# Reading a nanobody interface on a DUF503 protein

The surface this nanobody covers is built from two helical stretches and a short loop. One stretch is rich in positive charge, while the other carries acidic side chains around a hydrophobic patch. They belong to the target, a DUF503 domain-containing protein from Syntrophomonadaceae.

Target sequence: MEVIIMYILYGSANIYLPYSSSLKDKRKIIQSIIARIRKRFNISIAEVEFNDLRQRGKLGFAAVAASYGEAELFLTSIKEVLDLHLDDIEITDFDYKILS

Starting nanobody: QVQLQESGGGLVQAGGSLRLSCAASGNTSNIWYMGWYRQAPGKEREFVAGIVSSRYTAYADSVKGRFTISRDNAKNTVYLQMNSLKPEDTAVYYCAVLKEDDGYGPTNPKYWGQGTQVTVSS

Backbone model:
């Protein structure tokens, strides 16, 4: 039996982009969000749904942490980056699970 | 290069309060995370609380409801208000920060302070 203390965070954020007028506009905003999150920590994140809609996107994410509190820091960092884009987006749903 | 200086530690009776401060100086551009960690004798360093920007916080389960982290972004200073202290909170408390593009995360921060002792007597 291997003794491993780790936590797995995964989840998604649904995003509405009311001022996006094209798929190019949306993709620019989505890629800016993803790039900013990746500058902060090593996380799996991508647009996973609504790829063909100009005003909607869904970001899926996953990360590994050593404690529950540290897993929550991934969530808070994602929320903060989304908040930096509130002039361009609305967060319509945010779901996650932390497994151990 | 970032330098961190903790202050505010000391001896307090159980049920009491302390407020820790940590000021970051040097190259402080793009600091996105500041956090508090602690290490009790014979134990590994553990996460206590963290703050992203001045708003988003996370806490270890053992301190939720008792400790509050806050941050003054203009001063690059993070605070830890510790209320209802217990003997189990006795440890050296360390401040840590993360900058963008360093490749580190809250699990293993890059920049650390020297620590401040907190001792809670029963």
């Amino acid at each position: 039996m291997e003794v491993i203390i780790m936590y797995i965070l995964y989840g998604s954020a649904n995003i509405y982009l009311p001022y996006s007028s094209s798929l190019k506009d949306k993709r620019k905003i989505i890629q800016s969000i993803i790039a900013r999150i990746r500058k902060r920590f090593n996380i799996s994140i991508a647009e996973v749904e609504f790829n063909d809609l100009r005003q909607r996107g869904k970001l899926g994410f996953a990360a590994v942490a050593a404690s529950y509190g540290e897993a929550e820091l991934f969530l808070t960092s994602i929320k903060e980056v989304l908040d930096l884009h509130l002039d361009d987006i609305e967060i319509t749903d945010f779901d996650y699970k932390i497994l151990s | 290069q970032v330098q961190l200086q903790e202050s505010g530690g000391g001896l307090v009776q159980a049920g009491g309060s302390l407020r820790l401060s940590c000021a970051a100086s040097g190259n402080t551009s793009n600091i996105w995370y500041m956090g508090w960690y602690r290490q009790a004798p014979g134990k590994e360093r553990e996460f206590v609380a963290g703050i992203v920007s001045s708003r988003y916080t996370a806490y270890a389960d053992s301190v939720k409801g008792r400790f509050t982290i806050s941050r003054d972004n203009a001063k690059n200073t993070v605070y830890l208000q510790m209320n209802s202290l217990k003997p189990e909170d006795t440890a050296v408390y360390y401040c840590a920060v993360l900058k963008e593009d360093d490749g580190y995360g809250p699990t293993n921060p890059k920049y650390w302070g020297q620590g401040t002792q907190v001792t809670v007597s029963s």

Every structure and binding outcome here is computed, not measured. Numbering runs sequentially along each chain and follows no antibody scheme.

At the start, the nanobody's CDR1 loop rests W32 against target R40 and F41. CDR2 lies along the acidic helix, while E100 in CDR3 pairs with target R36 and R40. Each candidate is made from, and compared with, the best design so far, called the working design.

## 1. P106->F and N108->P

Both edits fall in CDR3, where P106 leans on target L73 and N108 has no lasting target contact. We'd expect this candidate to bind more strongly than the start, and it becomes the working design.

F106 reaches target F41, E70, L73 and F74, and framework Y37 gains a hydrogen bond to target E70, though CDR2 loses some packing. The ring plausibly fills the hydrophobic patch. P108 stays off the target but may stiffen the loop, so neither edit earns sole credit.

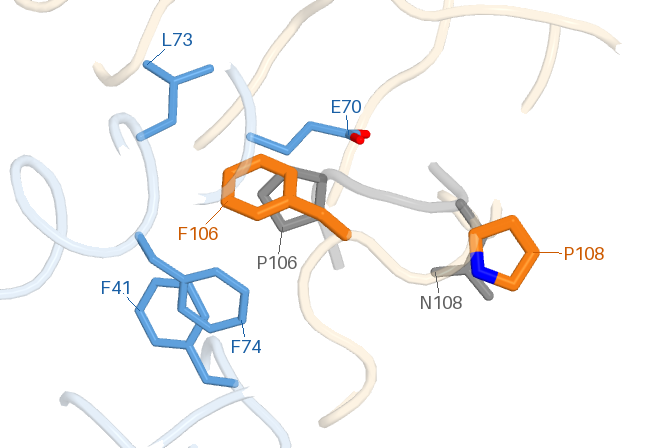
P106->F and N108->P beside target F41, E70, L73 and F74, with old side chains gray, new ones orange and target residues blue. In every panel, a dashed line is a polar contact in that particular model; the description keeps to bonds found in a majority of the models.

## 2. G50->W

G50 in CDR2 grazes target L73. The predicted effect on binding is strongly unfavorable. No reliable pose emerges, perhaps because there is no room for tryptophan's large rings.

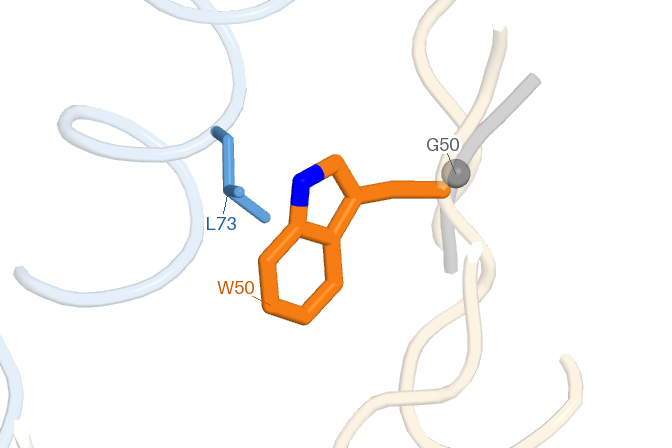
G50->W beside target L73.

## 3. W32->Y, E100->D and G103->Y

W32 lies against target R40 and F41, E100 forms salt bridges with target R36 and R40, and G103 shares a backbone hydrogen bond with target N42. The prediction flags a possible large affinity loss.

The binding pose is unresolved. Aspartate may be too short for the arginines, or CDR3 may need glycine's flexibility, but the effects cannot be separated.

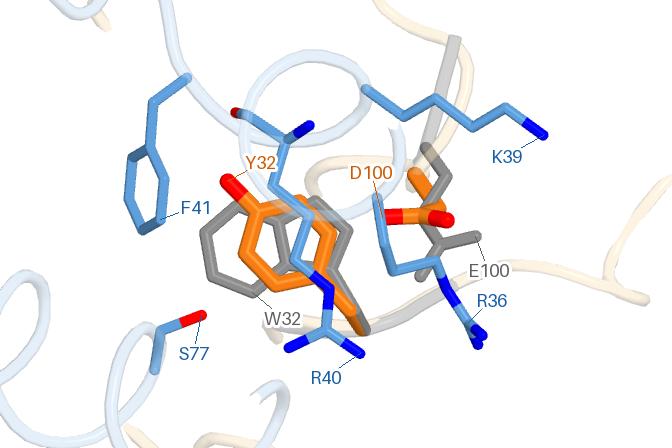
E100->D and W32->Y laid onto the earlier pose, with target R36, K39, R40, F41 and S77.

## 4. G50->A, D102->N and F106->M

G50 brushes target L73, D102 in CDR3 brushes target K39, and F106 covers the hydrophobic patch. We'd expect much weaker binding than the working design's.

This candidate cannot be placed with confidence. Flexible methionine may replace a flat ring poorly, though either accompanying edit could contribute.

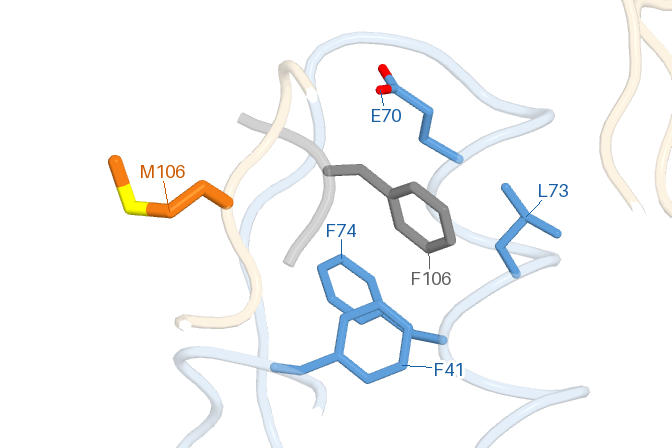
F106->M beside target F41, E70, L73 and F74.

## 5. S53->Y and F106->Y

S53 in CDR2 hydrogen-bonds to target E80, while F106 sits among target F41, E70, L73 and F74. The computed call on binding is strongly unfavorable. With no dependable pose, crowding at 53 and a poorly accommodated hydroxyl at 106 remain guesses.

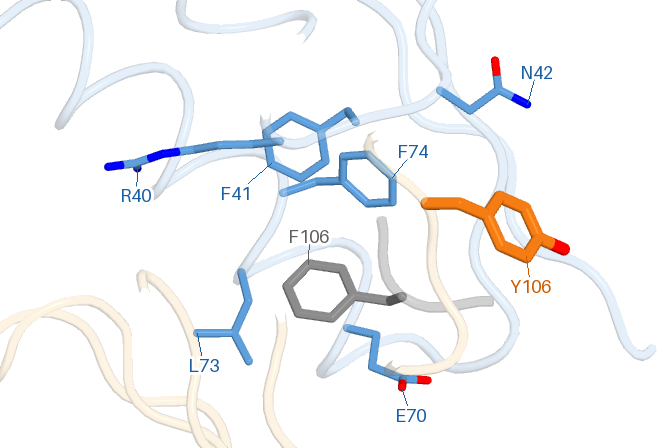
F106->Y laid onto the earlier pose, with target R40, F41, N42, E70, L73 and F74.

## 6. Y56->F, D101->S and Y104->K

Y56 in CDR2 rests on target T76 and E80 and hydrogen-bonds to target D83. In CDR3, D101 makes a backbone hydrogen bond with target K39, and Y104 skims target R40 and N42. These edits are flagged for a possible loss in predicted affinity.

The pose is uncertain. Phenylalanine lacks tyrosine's hydrogen-bonding hydroxyl, and lysine adds positive charge near a basic surface, so either could matter.

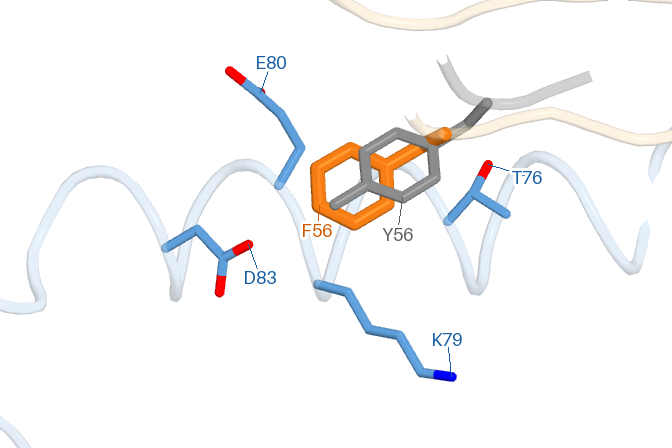
Y56->F beside target T76, K79, E80 and D83.

## 7. W32->Q

W32 presses against target R40 and F41. For this variant, we'd expect far weaker binding.

No convincing pose is found. Because the edit stands alone, it suggests that this site favors a broad aromatic face, which suits both arginine and phenylalanine as neighbors.

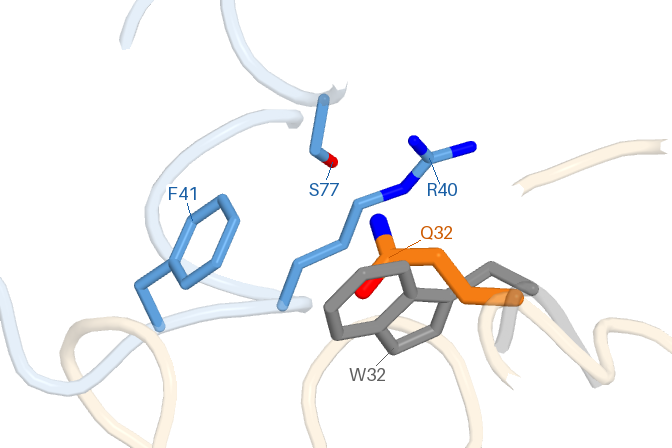
W32->Q laid onto the earlier pose, with target R40, F41 and S77.

## 8. D102->N

D102 makes only glancing contact with target K39. The modelled effect on binding is unfavorable.

N102 holds no steady contact, although nanobody R55 gains a salt bridge to target D83. Aspartate's charge may attract the basic helix without close packing.

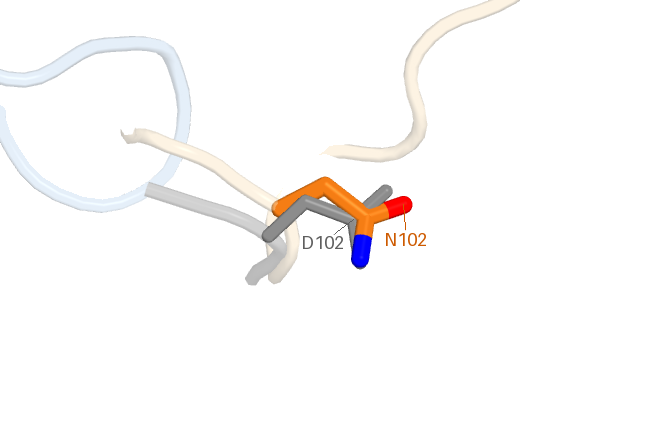
D102->N, with no target residue near enough to draw.

## 9. F106->Y

This edit now comes alone, adding a hydroxyl to the ring that contacts target F41, E70, L73 and F74. The prediction flags a possible affinity loss.

Y106 keeps only target E70 and F74, and nanobody Y37 loses its hydrogen bond to target E70. The polar hydroxyl probably keeps the ring from seating as before.

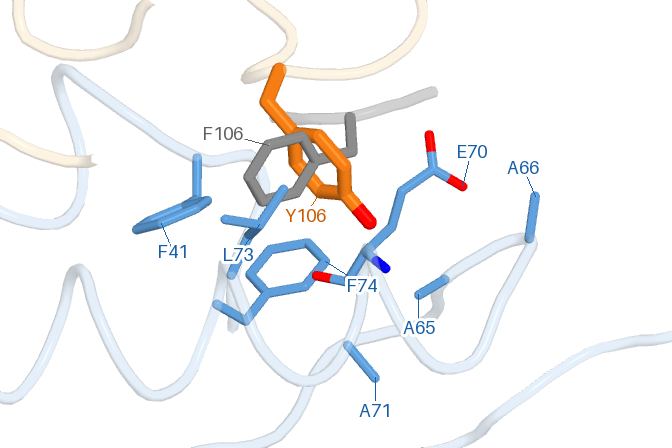
F106->Y beside target F41, A65, A66, E70, A71, L73 and F74.

## 10. W32->K and T57->F

W32 contacts target R40 and F41, and T57 in CDR2 just reaches target L73. We'd expect binding to be much weaker.

The complex has no trustworthy pose. Lysine removes the aromatic face and may repel target R40, while the share due to F57 is unknown.

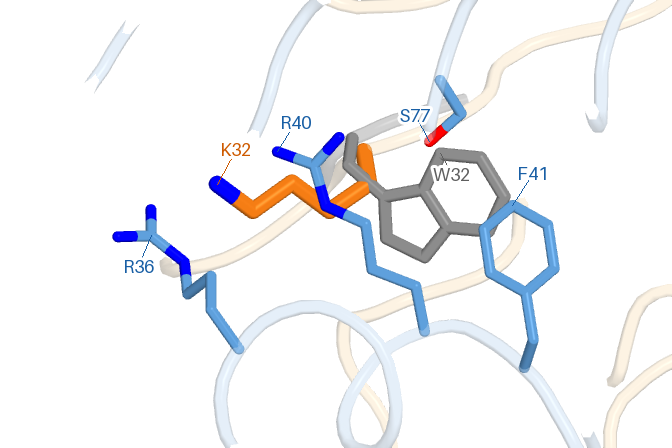
W32->K laid onto the earlier pose, with target R36, R40, F41 and S77.

## 11. T57->F and E100->Y

T57 grazes target L73, while E100 lies against target K39 and pairs with target R36 and R40. The predicted verdict is strongly unfavorable.

No clear pose results. Neutral tyrosine cannot keep the salt bridges, a plausible cost, but F57 again clouds the attribution.

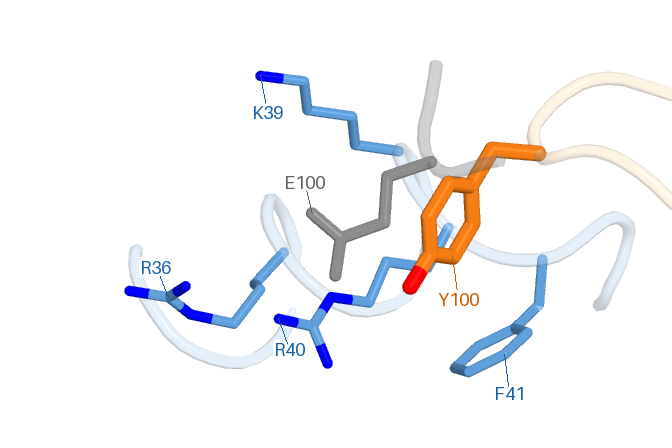
E100->Y beside target R36, K39, R40 and F41.

## 12. G105->R, F106->T and T107->D

Along CDR3, G105 shares a backbone hydrogen bond with target R40, F106 fills the hydrophobic patch, and T107 brushes target A66. The flag is for a possible steep drop in computed affinity.

New contacts cannot be assigned reliably. Arginine beside the basic helix and a small polar residue in the patch both look like mismatches.

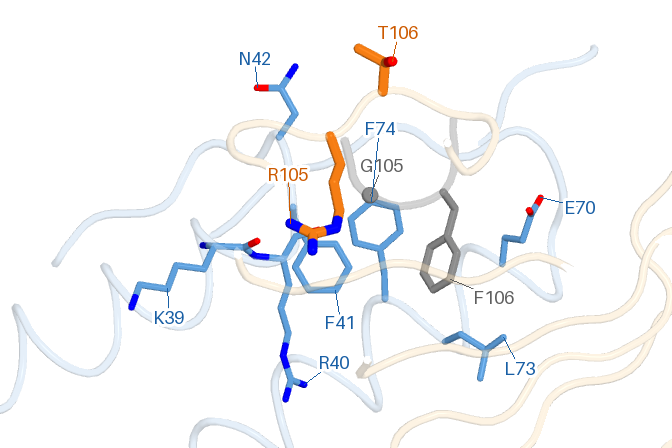
F106->T and G105->R laid onto the earlier pose, with target K39, R40, F41, N42, E70, L73 and F74.

## 13. G50->L, Y56->F and E100->Y

G50 skims target L73, Y56 hydrogen-bonds to target D83, and E100 bridges target R36 and R40. We'd expect far weaker binding than the working design's. The pose is unsettled, and added bulk, lost polar bonds or both could be responsible.

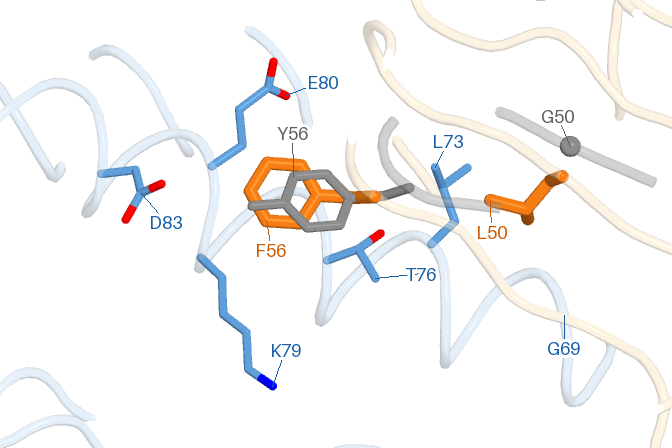
Y56->F and G50->L beside target G69, L73, T76, K79, E80 and D83.

## 14. W32->Y and D102->E

W32 rests on target R40 and F41, and D102 lightly touches target K39. The computed call on binding is unfavorable.

Y32 keeps both neighbors and hydrogen-bonds to the backbone of target R40, while E102 still grazes target K39. Elsewhere, salt bridges appear and some packing disappears. The contacts do not clearly explain this result.

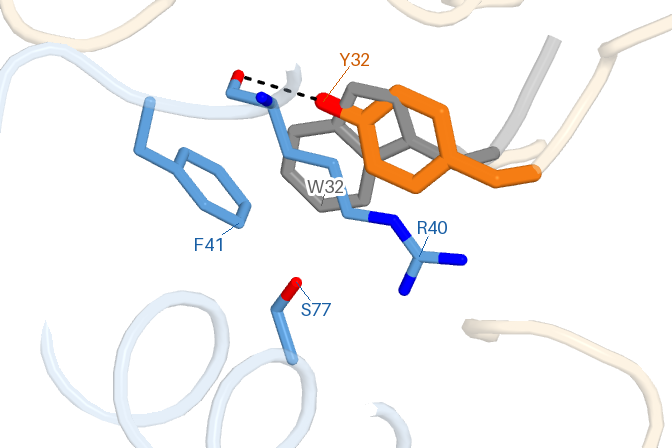
W32->Y beside target R40, F41 and S77.

## 15. G50->M and S53->R

G50 just reaches target L73, and S53 hydrogen-bonds to target E80. The prediction flags a possible large affinity loss.

No pose is convincing. Arginine could in principle pair with glutamate, but both edits enlarge small CDR2 residues and may crowd the interface.

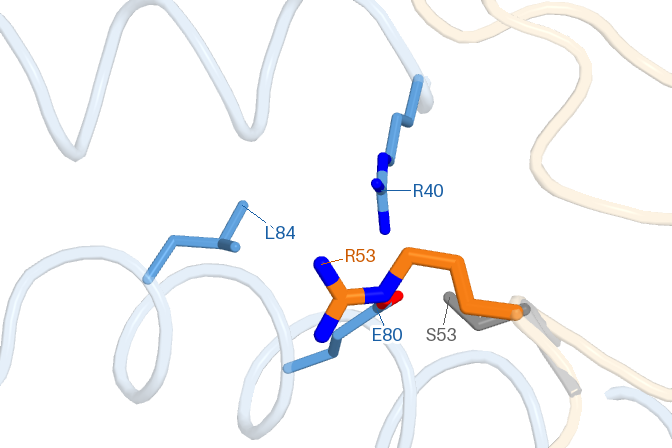
S53->R laid onto the earlier pose, with target R40, E80 and L84.

## 16. Y33->A, Y104->G and P109->F

Y33 in CDR1 leans on target L73. In CDR3, Y104 skims target R40 and N42, and P109 has no lasting target contact. We'd expect stronger binding, and all three edits enter the working design.

The pose shifts. A33 and G104 make no steady contact, and F109 only brushes target K39. W32 gains a hydrogen bond to the backbone of target R40, while F106 loses target F41 and E70. Removing two bulky rings may let the nanobody resettle, but no edit is isolated.

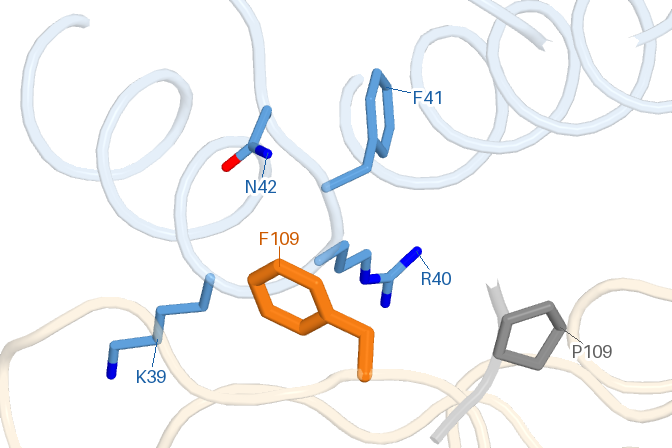
P109->F with the old binder laid onto the new pose, beside target K39, R40, F41 and N42.

## 17. F109->L

F109 sits at the interface's edge, grazing target K39. The predicted effect on binding is favorable, and the edit is carried forward.

L109 has no steady target contact, yet F106 regains target F41 and Y56 adds packing against target K79 and D83. Losses include W32's new hydrogen bond and a salt bridge from nanobody K110 to target E70. The benefit is probably indirect, through the shape of CDR3.

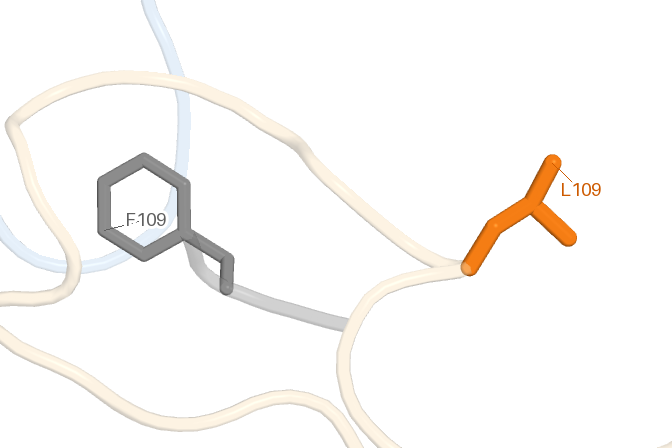
F109->L with the old binder laid onto the new pose and no target residue near enough to draw.

## 18. E100->S and G104->Y

E100 still pairs with target R36 and R40, and G104 lightly touches target N42. These edits are flagged for a possible large loss in predicted affinity.

S100 keeps only its contact with target K39, Y104 merely grazes target N42, and F106 loses target F41. The missing salt bridges are a likely cause, though restoring tyrosine may contribute.

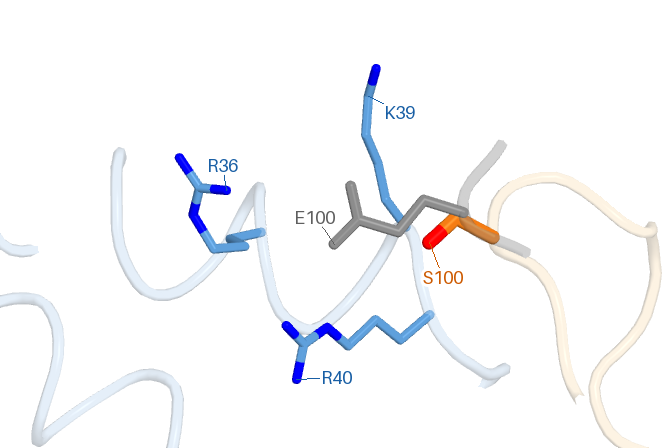
E100->S beside target R36, K39 and R40.

## What this target wants from a binder

Candidate 17 is the best overall, with a confidently modelled interface and much stronger predicted binding than the start. It carries Y33->A, Y104->G, P106->F, N108->P and P109->L.

Final nanobody: QVQLQESGGGLVQAGGSLRLSCAASGNTSNIWAMGWYRQAPGKEREFVAGIVSSRYTAYADSVKGRFTISRDNAKNTVYLQMNSLKPEDTAVYYCAVLKEDDGGGFTPLKYWGQGTQVTVSS

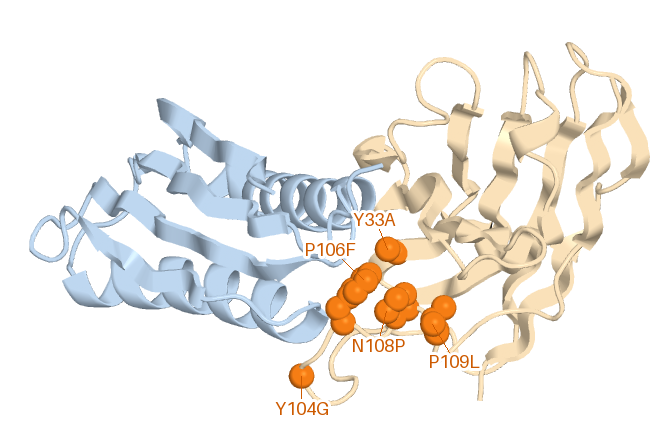
The final complex, with the target pale blue, the binder pale orange and side chains that differ from the start as orange spheres.

The predictions favor two aromatic anchors: tryptophan at nanobody position 32 against target R40, F41, L73 and S77, and phenylalanine at 106 against target F41, E70, L73 and F74. Facing the basic helix, they favor glutamate at 100 and aspartate at 102, although 100 is never edited alone. Along the acidic helix, the final model has hydrogen bonds from nanobody Y37, S53 and Y56 to target E70, E80 and D83, respectively, and a salt bridge from nanobody K64 to target E72.

The predictions disfavor losing the aromatic ring at 32, adding a hydroxyl at 106 and neutralizing the acids at 100 or 102. Every candidate that replaces G50 also fares much worse, though only tryptophan is tried alone there. The favored designs keep these anchors while changing residues around them, including ones such as 109 that make little contact themselves.